# Side-chain swaps in a nanobody against a Streptomyces YCII-related protein

The starting design is a 125-residue nanobody (VHH) modelled against the β-strands of a YCII-related domain-containing protein from Streptomyces. All structures and binding effects described here are computed and await experimental testing.

Target sequence: MYLVHAQFAPPAVGGMWGEEMHLAGEEIRRDPRVQHVSCHPDGPSGPVLGVFVLARTVEAAEEQVAELCHTALRASPGLSGWRLARCEVVLSVLS

Starting nanobody: DVQLVESGGGSVQAGGSLRLSCAASGKISSILFYGWFRQAPGKEREGVAAGFVSTGNTYYADSVKGRFTVSLDNAENTVYLQMNSLKPEDTALYYCAADVQGRDSSGNVVFILYWGQGTQVTVSS

Structure prediction before any mutation:
Amino acid sequence: MYLVHAQFAPPAVGGMWGEEMHLAGEEIRRDPRVQHVSCHPDGPSGPVLGVFVLARTVEAAEEQVAELCHTALRASPGLSGWRLARCEVVLSVLS
Amino acid sequence: DVQLVESGGGSVQAGGSLRLSCAASGKISSILFYGWFRQAPGKEREGVAAGFVSTGNTYYADSVKGRFTVSLDNAENTVYLQMNSLKPEDTALYYCAADVQGRDSSGNVVFILYWGQGTQVTVSS
């Protein structure tokens, strides 16, 4: 299991979370490989979702979470202009 | 606002036991993820044990299965790690992590991940 940080870039300086980012997190949480999604709204580099995902490799974890994030952004008109800036494993939670 | 404080670390001989505690303080409604991580000098931080309240699932690193038990007391907002049959290779700085339910500026429910500062466990042979 891996913790993946999905960092988002807002459409304008100082863009805020809101209901749409919360809904994106809920959409991601519905995937059966995802155990939990946490929020880091005030991270030093901007807003981040922490995604706990079951995957066999670091590369698979990052690819799966990136795909889920892109799907959630496309499905949310209120997230127009938001982008996935970074998607990387930050911890191997368990081997 | 929320702080996680680990305690219960120390020195023990191989085969001994320790119980780590992680007390969450501040404005807490509920904990939904709770876990323990460890880092030995010169090594990367690794997951030891994790629990997810929403699924009821618990997970352990293979190196600690059958020896360590993670638990949560929701009433006391405290995460525990019971460590039995300790080995020298368990020597590390142990960190707790927990997701605490909160609200964003619009009033939506969010889960914010917090980390403790760590407690040292040293197992001598």

Numbering is sequential along each chain and follows no antibody scheme. Swaps are always in the binder, and both chains have an F52.

The binder's framework residues F37, R45 and W115 rest on target L91, while G47 pairs its backbone with target S92 and V93. CDR1 touches target F52 through F33. CDR2 covers target M1, Q35, H36, F52 and L94, and CDR3 runs along target H36, C39 and H40, also reaching the helix residue H22.

## CDR3 and CDR2 along the H36 strand

F111E: probably a better binder. In CDR3, F111 packs against target R29 and H36 and makes a backbone hydrogen bond with target C39. The glutamate instead hydrogen-bonds to H36 and lies against target S38, suggesting that this polar stretch prefers an acceptor to an aromatic ring. Binder N57 also gains a hydrogen bond to target Q35, and binder V110 meets target P41. This mutant becomes the best design so far.

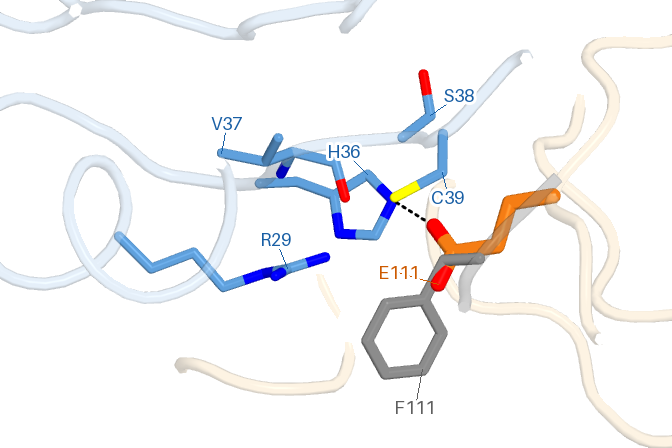
F111E near target R29, H36, S38 and C39, with the old side chain gray, the new one orange and target residues blue. Throughout, dashed lines are the polar contacts of just the one model drawn; some don't hold up in repeat predictions, and the text doesn't count them.

V110F versus the best design so far: the predicted advantage lies with the existing design. The CDR3 valine sits against P41 in a target loop, whereas phenylalanine leaves it and only grazes target H22. The ring may be too bulky to settle beside the proline, and V110 stays.

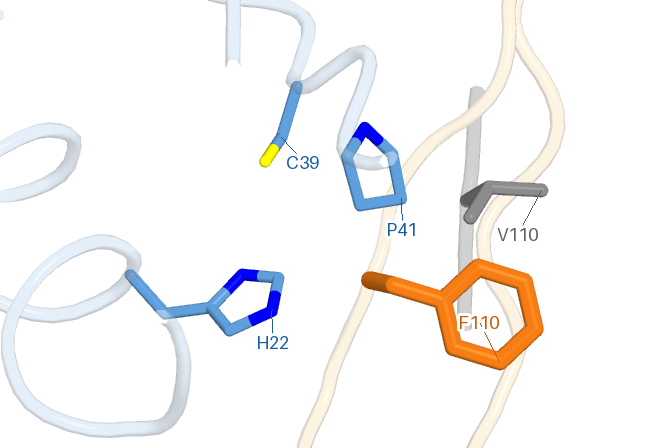
V110F with target H22, C39 and P41.

With F52M, predicted binding weakens sharply. Binder F52, in CDR2, lies against target M1, Q35, H36 and F52, and the mutant has no reliable bound model. Methionine is hydrophobic too, but probably cannot replace a flat, rigid ring across these residues. The swap is dropped.

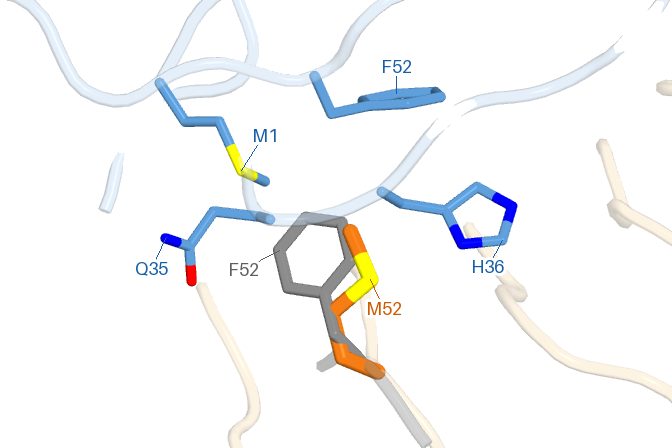
Binder F52M with target M1, Q35, H36 and F52.

D99E: probably a much better binder. The CDR3 aspartate hydrogen-bonds to target H36. Glutamate, one methylene longer, bonds to target S38 instead and packs against target F52. The extra reach appears to satisfy the carboxylate while adding contact with the aromatic ring. The best design so far now carries F111E/D99E.

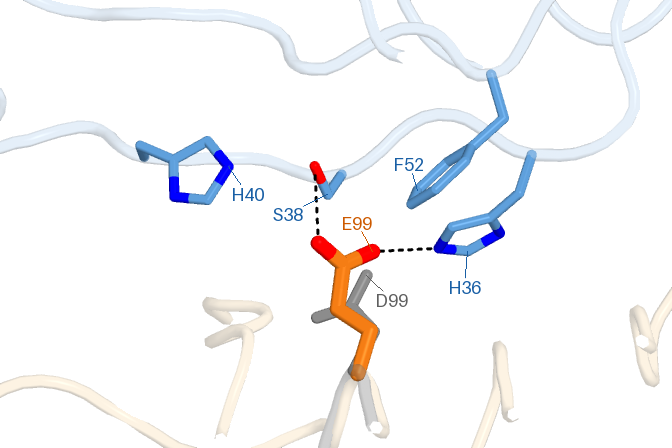
D99E with target H36, S38, H40 and F52.

L32I/F52P versus the best design so far: a large predicted advantage to the existing design. L32, in CDR1, normally rests on target H36 alongside binder F52, but the mutant cannot be placed with confidence. Proline removes the aromatic ring and constrains the backbone, a plausible cause, although this pair does not separate the swaps. Neither is kept.

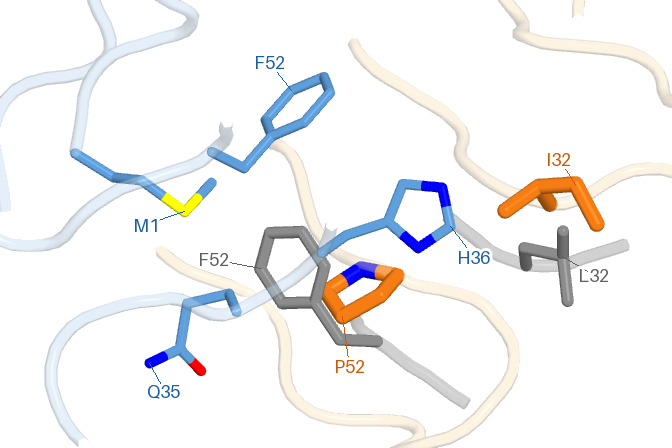
Binder L32I/F52P with target M1, Q35, H36 and F52.

With S54R, predicted binding holds about steady. The CDR2 serine hydrogen-bonds to the backbone of target Q35. Arginine gives up that bond and lies against target R29, bringing two positive charges together. New packing may offset those costs, but there is no clear gain and S54 stays.

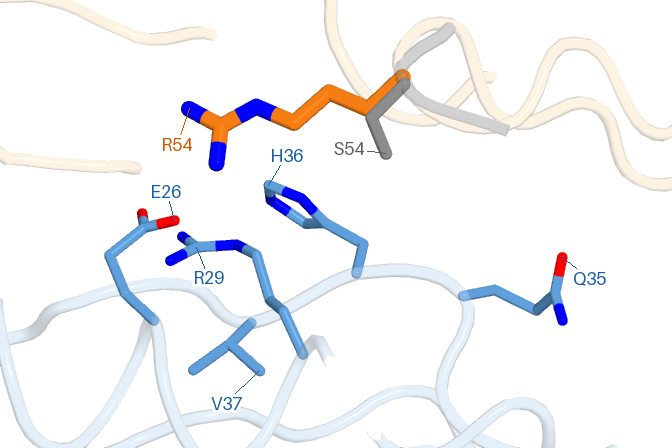
S54R with target E26, R29, Q35 and H36.

Y59K/E111W: probably a much worse binder. Y59, in CDR2, hydrogen-bonds to target Q35 and packs against it and target M1, L54 and L94. E111 by now combines its target H36 and S38 contacts with backbone hydrogen bonds to target C39 and H40. The mutant yields no dependable complex and is discarded. Either a charge on the largely nonpolar patch or a bulky indole on the polar strand could be responsible.

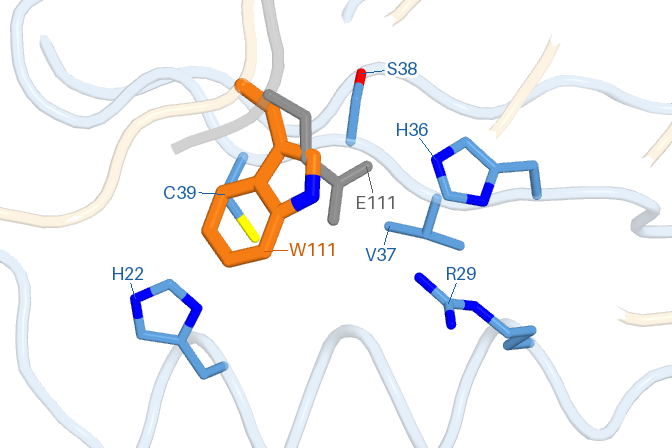
E111W, laid onto the earlier design's pose, with target H22, R29, H36, S38 and C39.

F52M/L113I versus the best design so far: the prediction strongly favors the existing design. L113, in CDR3, only brushes target L3 and L91, and the mutant has no convincing bound position. F52M alone has the same effect, so little can be learned about L113I. Both swaps are left behind.

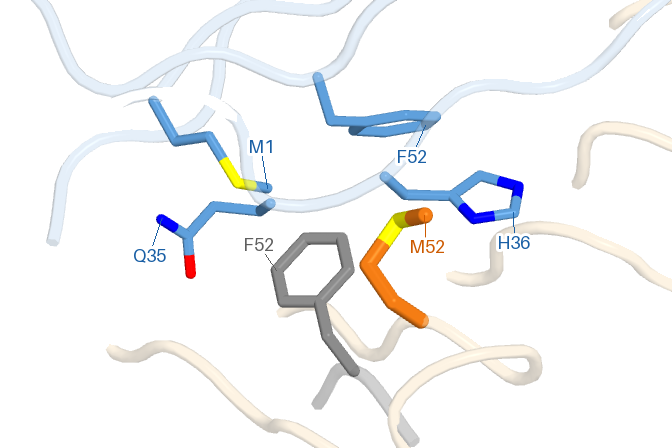
Binder F52M with target M1, Q35, H36 and F52.

With E99A, predicted binding weakens greatly, and the complex becomes uncertain. Alanine cannot hydrogen-bond to target S38 through its side chain and is probably too short to reach target F52. Together with the gain from D99E, this points to a need for both length and a polar tip. E99 is retained.

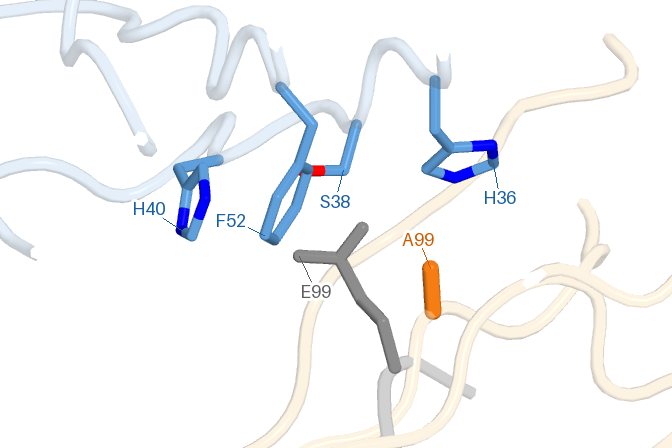
E99A with target H36, S38, H40 and F52.

E111L: probably a much worse binder, with no trustworthy placement on the target. Leucine offers similar bulk but cannot make the glutamate's hydrogen bond to target H36. Since the original phenylalanine also fares worse than glutamate, polar bonding seems more valuable here than hydrophobic surface. E111 stays.

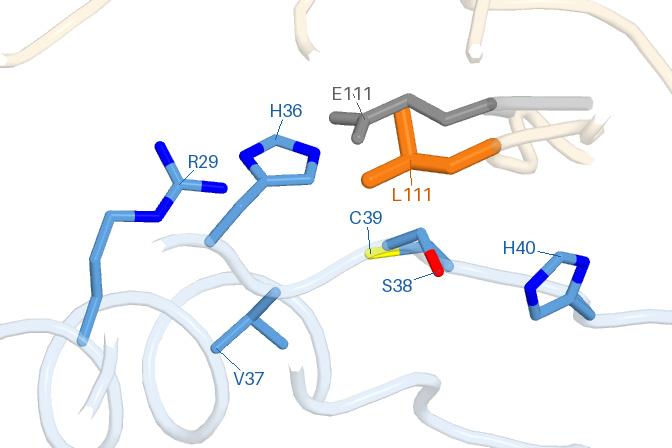
E111L, laid onto the earlier design's pose, with target R29, H36, S38, C39 and H40.

## CDR2 and its neighbors around Q35 and F52

Y59L versus the best design so far: a large predicted advantage to the existing design. Leucine still packs against target M1 and L94 but loses target L54 and Q35. Binder S54 and T55 also lose their hydrogen bonds to Q35, and a new backbone bond between binder G47 and target V93 does not compensate. The tyrosine, which is kept, appears to hold CDR2 against Q35.

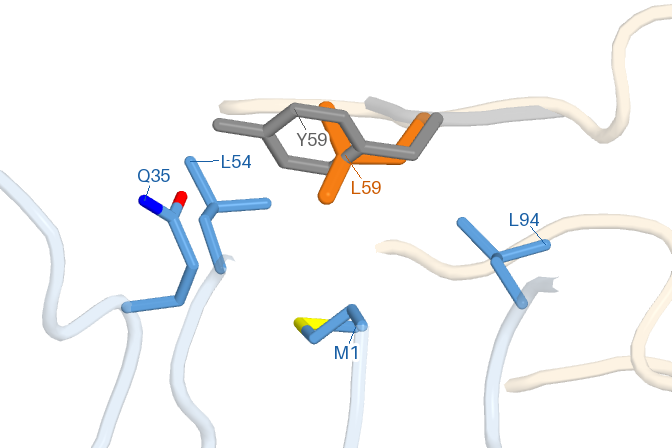
Y59L with target M1, Q35, L54 and L94.

With N57D, predicted binding weakens sharply, leaving no credible bound model. The CDR2 asparagine hydrogen-bonds to target Q35. Aspartate has almost the same shape, but lacks the amide's donor group and adds a charge that may be costly to shield from water. The swap is not adopted.

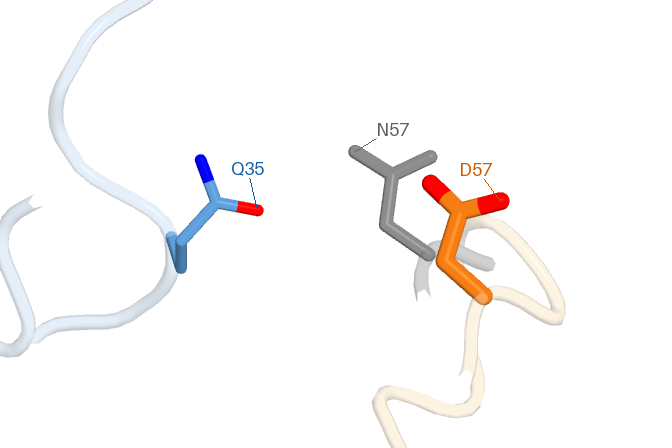
N57D with target Q35.

A50E/E99Q: probably a much worse binder, again without a well-defined complex. A50, in CDR2, lightly touches target V93 and L94, a nonpolar setting that may suit glutamate poorly. E99Q keeps the length of the side chain that reaches target S38 and F52 but removes its charge. Both swaps are dropped, and whether position 99 strictly needs a charge remains open.

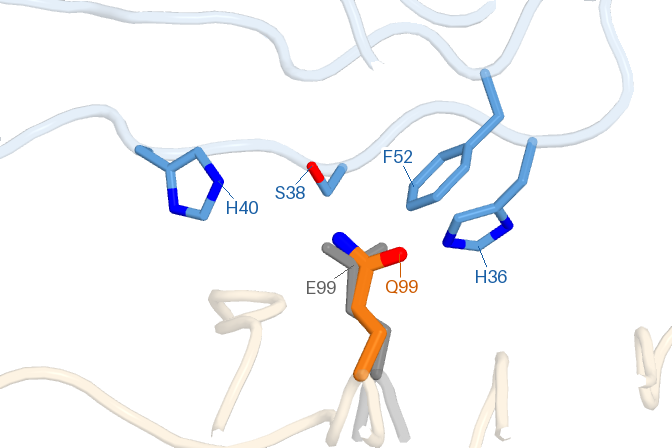
E99Q with target H36, S38, H40 and F52.

F52P versus the best design so far: the existing design is predicted to be far ahead. Even without L32I, replacing the ring that spans target M1, Q35, H36 and F52 leaves the binder's position unresolved. Flexible methionine and rigid proline both do poorly, suggesting that the aromatic ring itself matters. Binder F52 stays.

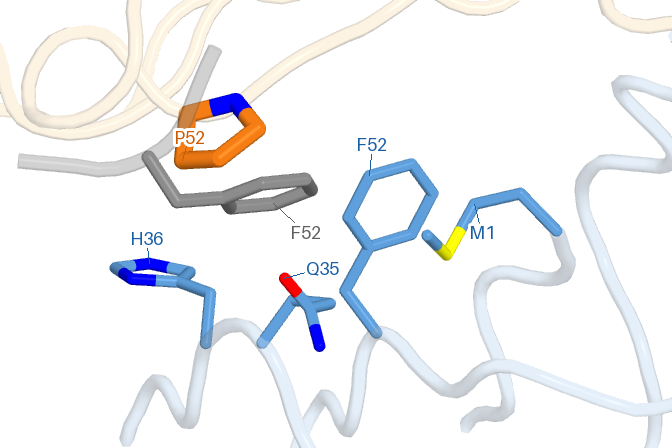
Binder F52P with target M1, Q35, H36 and F52.

## CDR3 at the P41 and D42 loop

With L32G/N108R, predicted binding improves. N108, in CDR3, only skims target W17, whereas arginine packs against it and forms a salt bridge with target D42. Binder D104 also no longer sits close to D42, easing a like-charge pairing. In CDR1, glycine gives up most of the leucine's contact with target H36. The arginine is an appealing explanation, but neither swap is tested alone. Both join the best design so far.

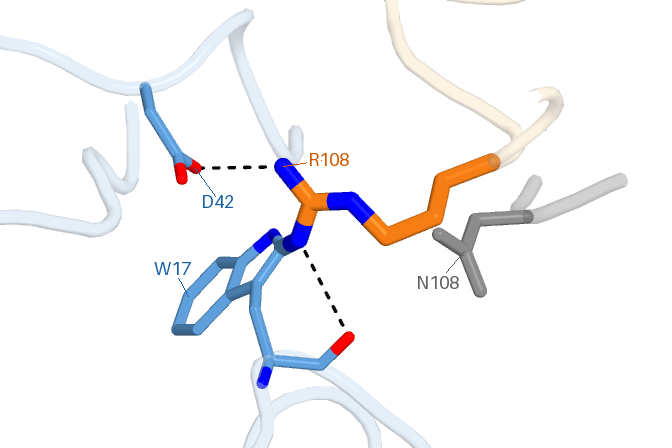
N108R with target W17 and D42.

R108Q/I112P: probably a better binder. Glutamine gives up target W17 and the D42 salt bridge to pack against target P41. In the same CDR3 loop, I112 leaves P41 on becoming proline, which only brushes target H40. Binder D104 returns close to target D42, and binder E111 loses its backbone bond to H40. These contacts do not explain the gain, though proline might stiffen the loop usefully. Both swaps are carried forward.

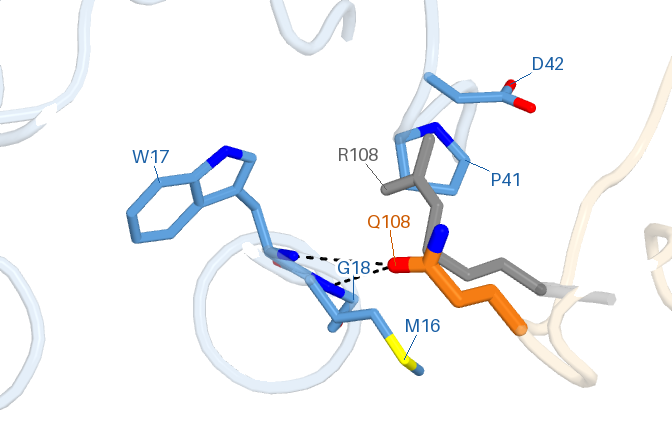
R108Q with target W17, P41 and D42.

S106G versus the best design so far: a predicted tie. Neither serine nor glycine at this CDR3 position makes lasting contact with the target, so the hydroxyl seems to contribute little. S106 is left in place.

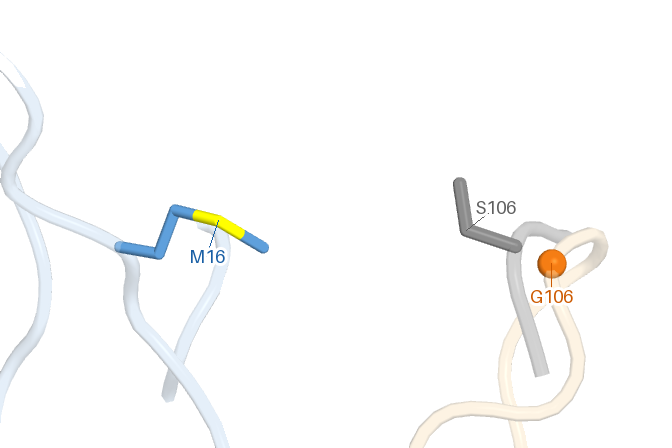
S106G with target M16.

With V110A, predicted binding holds roughly steady. Alanine trades the valine's packing on target P41 for light contact with P41 and target C39, while binder D104 comes to rest against target D42. The position seems to tolerate a smaller side chain better than the larger phenylalanine. V110 is retained.

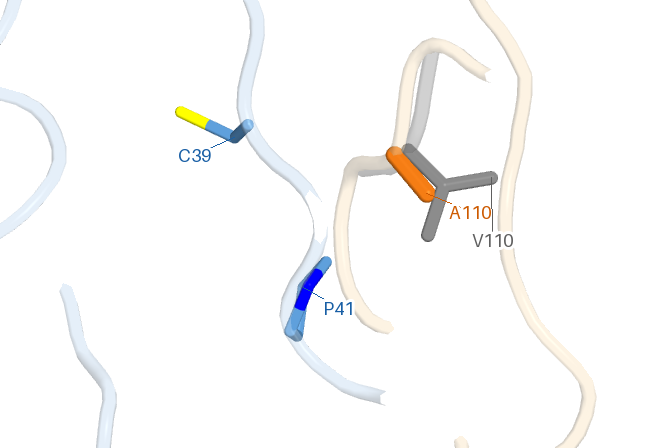
V110A with target C39 and P41.

## What the target favors

The best design overall carries L32G/D99E/N108Q/F111E/I112P relative to the start. It is predicted to bind far better than the starting nanobody, and its interface is modelled with confidence.

Final nanobody: DVQLVESGGGSVQAGGSLRLSCAASGKISSIGFYGWFRQAPGKEREGVAAGFVSTGNTYYADSVKGRFTVSLDNAENTVYLQMNSLKPEDTALYYCAAEVQGRDSSGQVVEPLYWGQGTQVTVSS

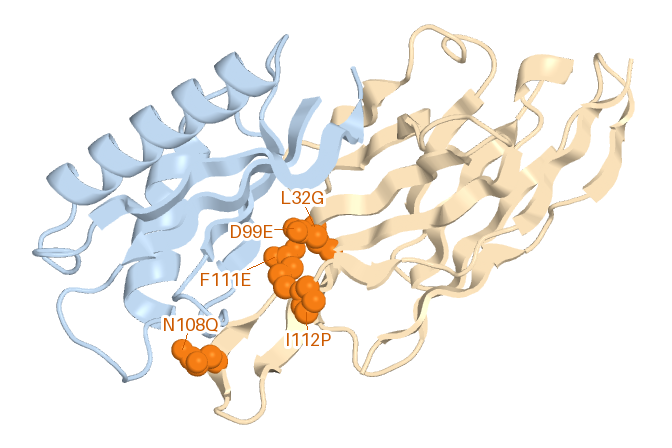
The whole final complex, with the target pale blue, the binder pale orange and side chains that differ from the start as orange spheres.

The predictions favor polar partners along the target's H36 strand, with hydrophobic packing beside them. Glutamate at binder position 99 reaches target S38 and F52, and glutamate at 111 bonds to target H36 while its backbone pairs with target C39. In CDR2, they favor phenylalanine at 52 across target M1, Q35, H36 and F52, and tyrosine at 59, which joins S54, T55 and the neutral amide of N57 in bonding to target Q35. Binder F33, F37 and W115 cover target F52, V93 and L91, although none of these positions is varied.

The target's P41 loop appears more forgiving. Valine or alanine suits binder position 110, position 106 accepts serine or glycine, and a salt bridge from 108 to target D42 is not required. The predictions argue against losing the rings at binder positions 52 and 59, shortening 99, making 111 hydrophobic, placing an acid at 57 or putting a bulky ring at 110.